Client: One glutamate in my target, the endoribonuclease YbeY from a Berkelbacteria bacterium, lies on a strand where my nanobody's backbone hydrogen-bonds to it.

The target is MSHVIELVEDVRSPVSHDVLAKHLRQILDANFHQFATVEVLMTTDAKIQELNRIHRAKDTVTDVLSFPTAIDSEQGLVVPELTKTVYLGTIVISIPQAKRQIGHFGQDLSAEVLGLAEHGLRHLLGHDHDEDGQWKE

The starting nanobody is EVQLQASGGGLVQPGGSLRLSCAASGINADYYFASWYRQAPGKQREVVATIFGFYMILYQDSVEGRFTISRDMAKNTVYLQMNSLKPEDTAVYFCNARSFLTGKESYWGQGTQVTVSS

Predicted starting complex, target first:
């Protein structure tokens, strides 16, 4: 049994499922002691702007959003009765925004998107993230 | 106002099929987890099938391969196609929508009775 990474493409992903899953599983292996499920949605500026407006009251395009699963337990982790993995949540990435900011996390579109996915996963894992900080490894 | 209207239950013989519908109004189903639950007499309510996250689908082991959850975005409706029905599938079936954006909004449809009997 392994961590489950589900790739959903509103927009064609510049990163293959195999590459994305391998990278995110390595992070999960190092930072999470249970088997997890994470959904990654590659999408448009319009979709992510709408989600940012609804969830964060910011009507602007952003590069990545993380949506943790709503939790009915005190400690914040959900193991749905239909699975044996912890559903950590969904990472949403705007591919057009990633294109405009190449160089922020990687030197080409694929590397930029992979860096955004890593950033989103670390947010789901509860690592501190503010608007001026980068993840410290 | 958010409303979920579940329908499609009935009496069916073992091996038969039913299709449950849950029509939603007042929400955009793309931003909500959509689930079917059931409650048999004397048992706790249990999840049978769910679409969670944006596109993930999971089934309870006892129904996988027999039941199919789906969404029709144009009709804002979630379905549960139930094939090869067994007496142990007898229950009241409920649909549920829960916001995955905030986690604070959860809505239930009225139950629809499914009875599988000779």

Consultant: That is target Glu39, numbering each chain sequentially rather than by an antibody scheme. All structures and outcomes here are computed, with no experiment behind them. Each candidate modifies the template, the best nanobody so far.

Client: What about aspartate in place of Tyr55, phenylalanine in place of Ser99 and aspartate in place of Gly103?

Consultant: Tyr55, in CDR2, touches target Val8 and bonds through its backbone to Glu39; the other two make no lasting contact. The candidate is predicted to bind far worse, with no reliable pose. Added negative charge may suit this acidic site poorly.

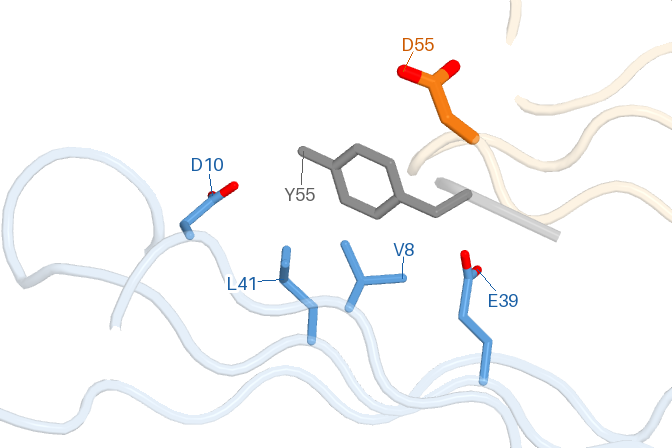
Aspartate in place of Tyr55 near target Val8, Asp10, Glu39 and Leu41, with old side chains gray, new ones orange and target residues blue. In every panel, a dashed line is a polar contact in that particular model; the description keeps to bonds found in a majority of the models.

Client: Leucine in place of Gly53, phenylalanine in place of Leu58 and valine in place of Leu101?

Consultant: On the target, Gly53 grazes Glu39, Tyr87 and Thr90; Leu58 meets Leu82 and Thr83; and Leu101 meets Leu51, Ile54 and Phe67. Predicted binding is far worse. No trustworthy pose emerges, and the replacements' effects cannot be separated.

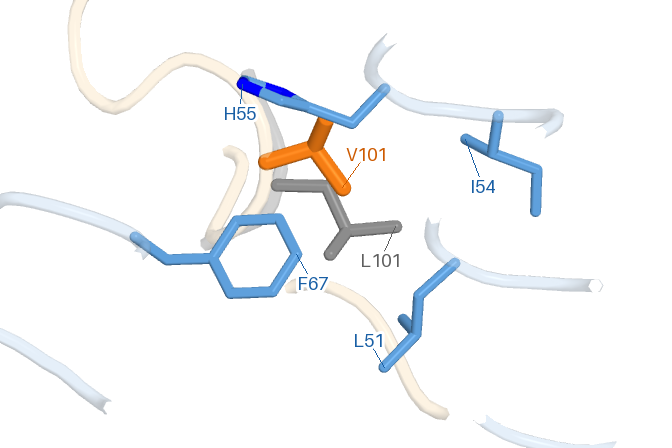
Valine in place of Leu101, with target Leu51, Ile54, His55 and Phe67.

Client: Proline in place of Phe100?

Consultant: This CDR3 phenylalanine only brushes target Phe67 and Pro68. The candidate is predicted to bind worse. Proline does rest against target His55 and Phe67, so contacts don't explain the loss.

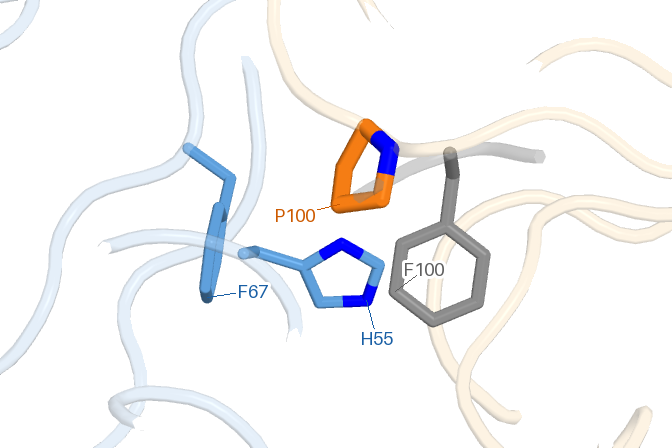
Proline in place of Phe100, with target His55 and Phe67.

Client: Aspartate in place of Thr50, valine in place of Leu58 and tryptophan in place of Tyr59?

Consultant: All three touch target Leu82, Tyr59 only lightly, and Leu58 also reaches Thr83. Together they are predicted to bind worse, without a dependable pose. A charge beside greasy Leu82 could contribute.

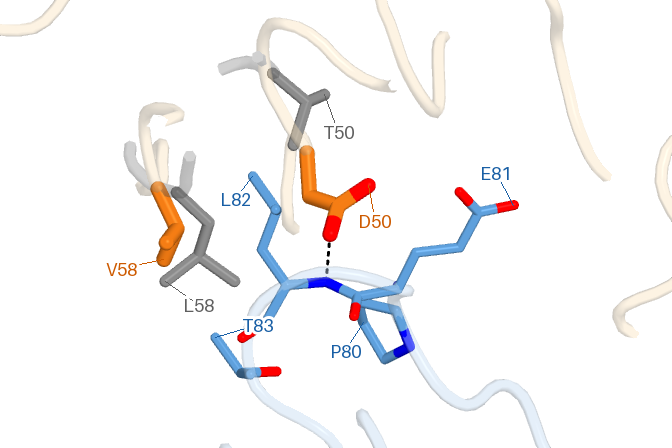
Aspartate in place of Thr50 and valine in place of Leu58, with target Pro80, Glu81, Leu82 and Thr83.

Client: Glycine in place of Phe52?

Consultant: Phe52 lies against target Tyr87. Modelled binding gets worse and the pose becomes uncertain, probably because glycine removes an aromatic contact and loosens CDR2.

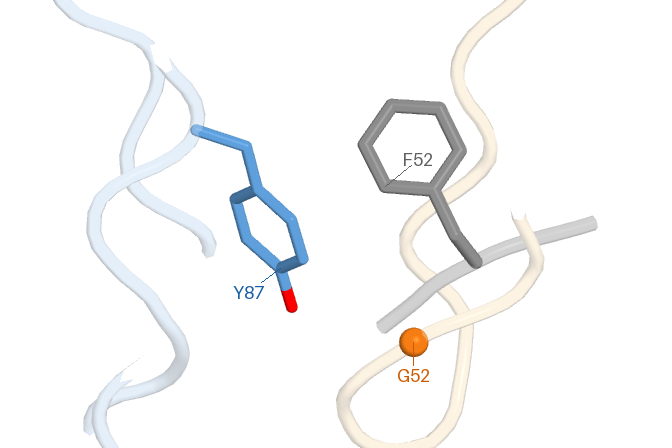
Glycine in place of Phe52, with target Tyr87.

Client: Proline in place of Phe54?

Consultant: Phe54 nestles among target Leu41, Leu51 and Thr90, its backbone bonded to Glu39. The prediction is far worse binding, with no credible pose. Proline lacks both the aromatic ring and a backbone NH, and either could matter.

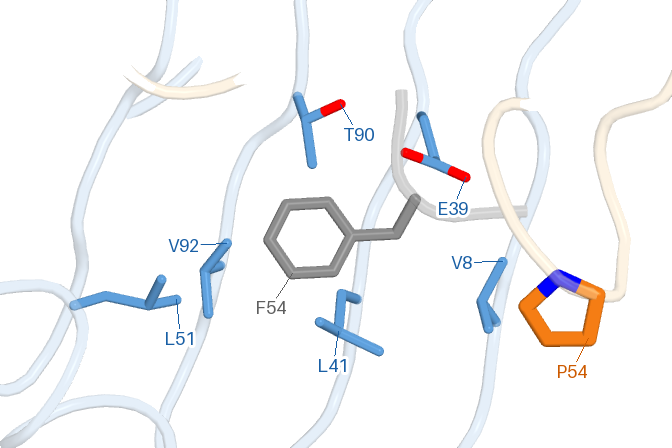
Proline in place of Phe54, laid onto the template's pose, with target Val8, Glu39, Leu41, Leu51, Thr90 and Val92.

Client: Glutamate in place of Asp30, arginine in place of Tyr55 and arginine in place of Gly103?

Consultant: Of these, only Tyr55 steadily touches the target, at Val8 and Glu39. This candidate is predicted to bind better and becomes the template. In a shifted pose, Glu30 forms a salt bridge with target Lys47, Arg55 keeps tyrosine's contacts, and Arg103 has no steady partner. Binder Arg98 gains a hydrogen bond to target Gln75. Better charge matching is plausible, but no single replacement can be credited.

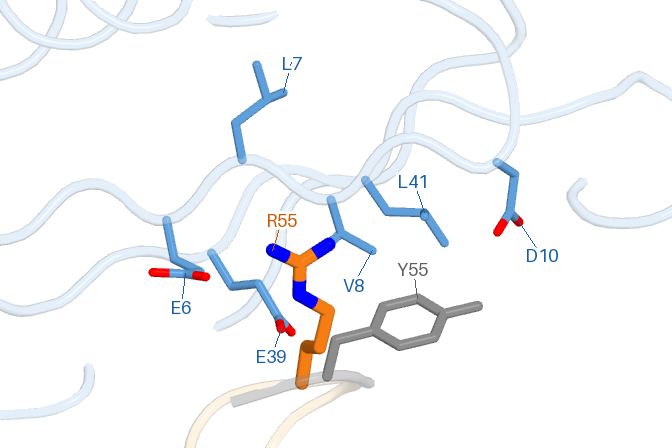
Arginine in place of Tyr55, with target Glu6, Leu7, Val8, Asp10, Glu39 and Leu41.

Client: Valine in place of Leu101, by itself?

Consultant: Leu101 now touches target Leu51 and Phe67, with a backbone hydrogen bond to His55. Predicted binding is better, so valine joins the template. It keeps those contacts and also nestles against target Ile54 and His55, though Arg98's bond disappears. The shorter side chain seems to fit this hydrophobic patch more snugly.

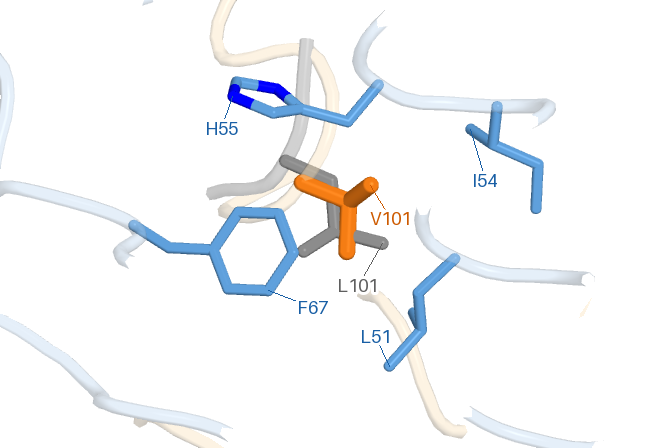
Valine in place of Leu101, with target Leu51, Ile54, His55 and Phe67.

Client: Aspartate in place of Gly53?

Consultant: Gly53 skims target Glu39, Tyr87 and Thr90. The candidate is predicted to bind far worse and finds no convincing pose. There may be no room for a side chain, particularly an acid beside Glu39.

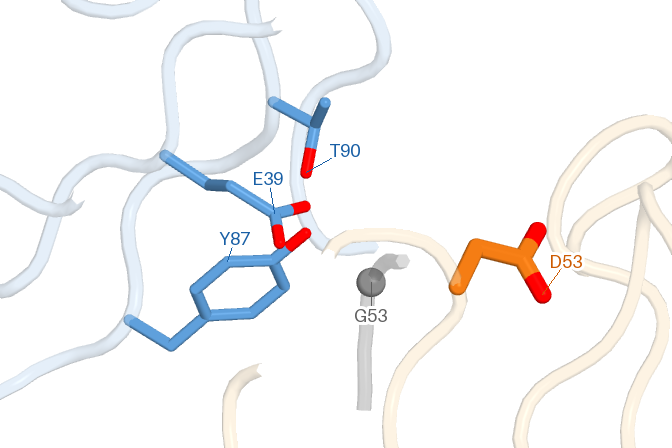
Aspartate in place of Gly53, laid onto the template's pose, with target Glu39, Tyr87 and Thr90.

Client: Isoleucine in place of Arg55?

Consultant: Arg55 holds the contacts with target Val8 and Glu39. Far worse binding is predicted. Isoleucine keeps both and adds target Glu6, but the pose shifts and binder Val101 loses target Leu51. Removing a positive charge near this acidic strand may be the cost.

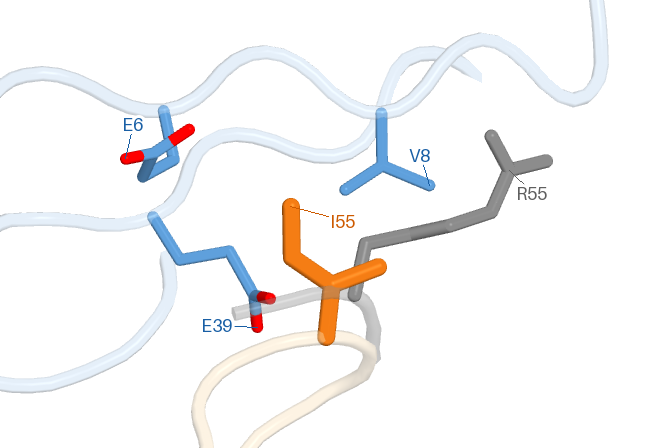
Isoleucine in place of Arg55, with target Glu6, Val8 and Glu39.

Client: Asparagine in place of Tyr31, leucine in place of Gly53 and alanine in place of Arg103?

Consultant: Tyr31, in CDR1, hydrogen-bonds to target Glu50 and covers Leu51 and Ile54. Gly53 skims Glu39, Tyr87 and Thr90, while Arg103 now touches target Pro68 and Ala70. The trio is predicted to bind far worse, with its pose unresolved. Lost packing and crowding at position 53 are both possible causes.

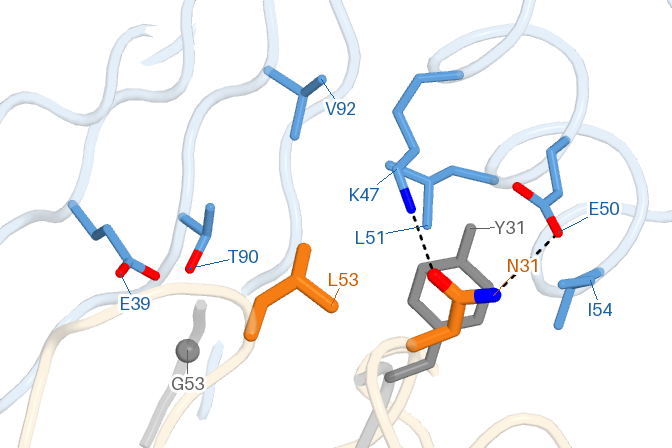
Asparagine in place of Tyr31 and leucine in place of Gly53, with target Glu39, Lys47, Glu50, Leu51, Ile54, Thr90 and Val92.

Client: Methionine in place of Gly53, histidine in place of Phe54 and isoleucine in place of Leu58?

Consultant: Gly53 and Phe54 adjoin target Glu39 and Thr90, Phe54 also meets Leu41 and Leu51, and Leu58 touches Leu82 and Thr83. Computed binding is far worse, with no settled pose. Filling glycine's space or making the ring polar could each hurt.

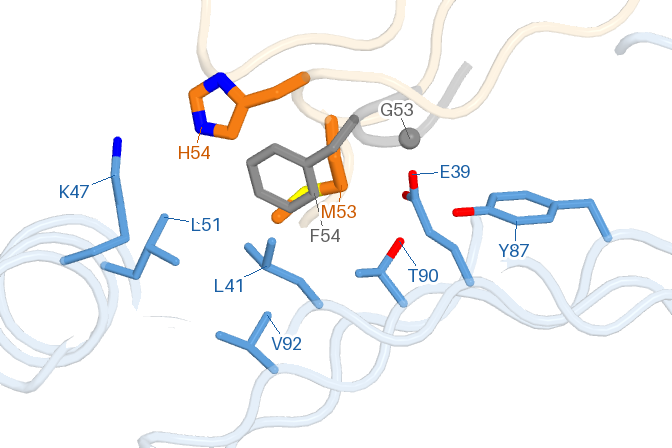
Histidine in place of Phe54 and methionine in place of Gly53, with target Glu39, Leu41, Lys47, Leu51, Tyr87, Thr90 and Val92.

Client: Methionine in place of Phe33, leucine in place of Arg55 and glutamine in place of Phe100?

Consultant: On the target, Phe33 touches Val79 and Tyr87, Arg55 meets Val8 and Glu39, and Phe100 brushes Phe67. This set is predicted to bind far worse and cannot be placed reliably. Two rings and a positive charge vanish together, so the cause is unclear.

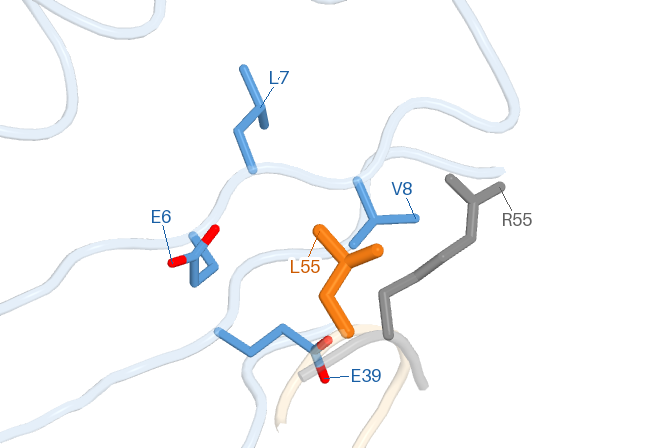
Leucine in place of Arg55, with target Glu6, Leu7, Val8 and Glu39.

Client: Leucine in place of Phe54?

Consultant: The ring sits among target Glu39, Leu41, Leu51 and Thr90. With leucine, predicted binding is far worse. The backbone bond to Glu39 survives, but the side chain leaves those neighbors for target Val8, suggesting that the pocket needs the ring's size and shape.

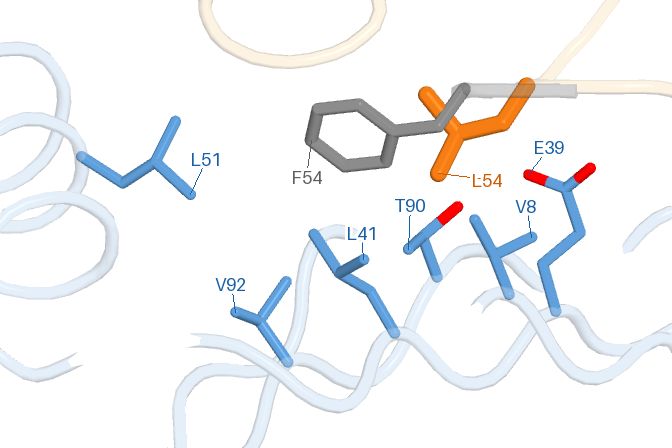
Leucine in place of Phe54, with target Val8, Glu39, Leu41, Leu51, Thr90 and Val92.

Client: Tryptophan in place of Phe100?

Consultant: Phe100 hardly touches target Phe67. Tryptophan is predicted to bind worse. It presses on target Phe67 and Thr90, but binder Phe54 loses target Leu51, so the extra bulk may disturb a more valuable contact.

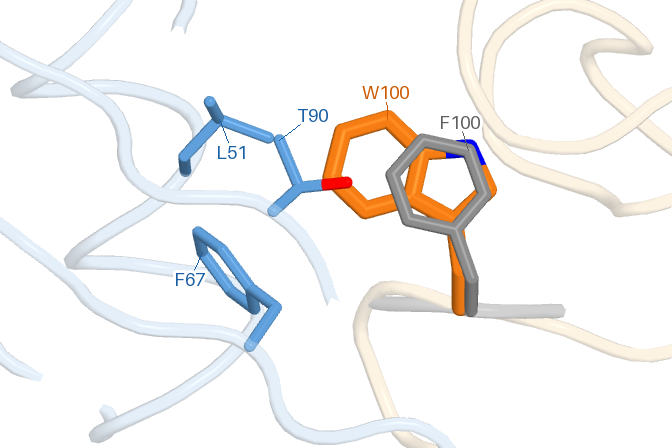
Tryptophan in place of Phe100, with target Leu51, Phe67 and Thr90.

Client: Asparagine in place of Leu58?

Consultant: Leu58 leans on target Leu82 and Thr83. The candidate is predicted to bind better, and asparagine enters the template. It still touches Leu82 and now hydrogen-bonds to that residue's backbone, which probably outweighs losing Thr83.

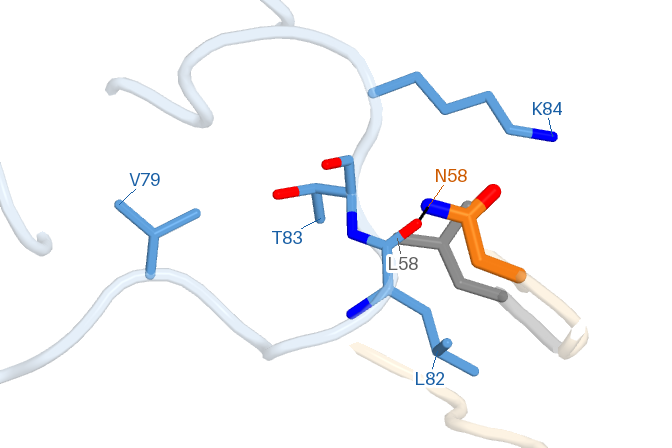
Asparagine in place of Leu58, with target Val79, Leu82, Thr83 and Lys84.

Client: Glycine in place of Arg98?

Consultant: Arg98 just grazes target Val78. Binding is predicted to be worse. Glycine makes no lasting contact, the pose shifts, and binder Tyr31 loses target Glu50 and Leu51. Arginine may support the loops' arrangement indirectly.

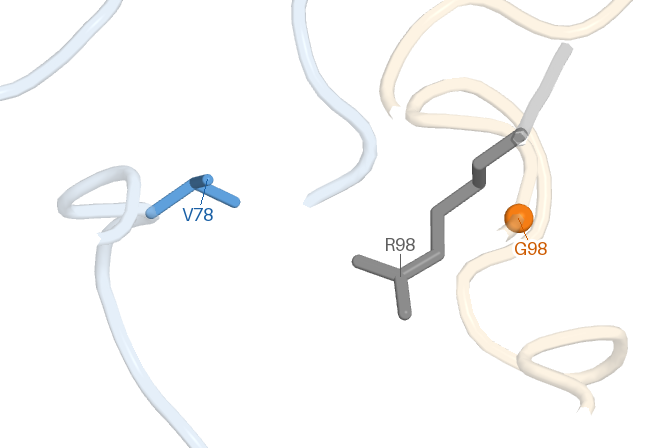
Glycine in place of Arg98, with target Val78.

Client: Which design is best overall?

Consultant: The template carrying Glu30, Arg55, Asn58, Val101 and Arg103. It is predicted to bind far better than the start, with moderate confidence in its interface.

Its sequence is EVQLQASGGGLVQPGGSLRLSCAASGINAEYYFASWYRQAPGKQREVVATIFGFRMINYQDSVEGRFTISRDMAKNTVYLQMNSLKPEDTAVYFCNARSFVTRKESYWGQGTQVTVSS

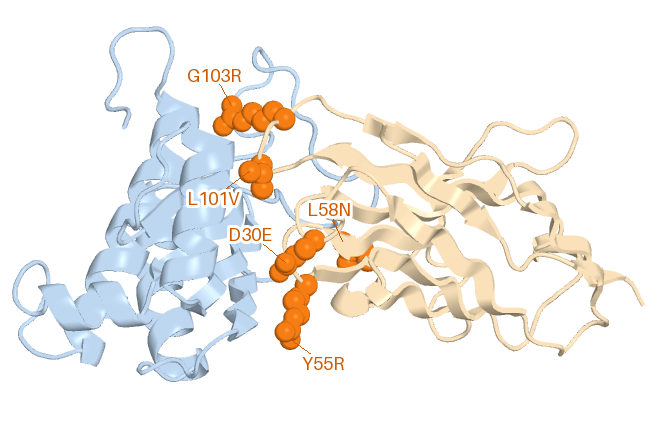
The final complex, target pale blue and binder pale orange, with side chains that differ from the start as orange spheres.

Client: What does this target want from a binder?

Consultant: The predictions favor Phe54 against target Leu41, Leu51 and Thr90, with backbone bonds from binder positions 54 and 55 to target Glu39. They favor glycine at 53, arginine over isoleucine at 55, an aromatic at 52 against target Tyr87, and asparagine at 58 for target Leu82's backbone. Compact Val101 suits the hydrophobic patch around target Ile54, which Tyr31 also covers. Glu30 pairs with target Lys47, though it sits near like-charged Asp10 and was never changed alone.

They argue against enlarging Gly53, removing the rings at 52 or 54, putting proline or tryptophan at 100, and stripping Arg98, however little it touches the target.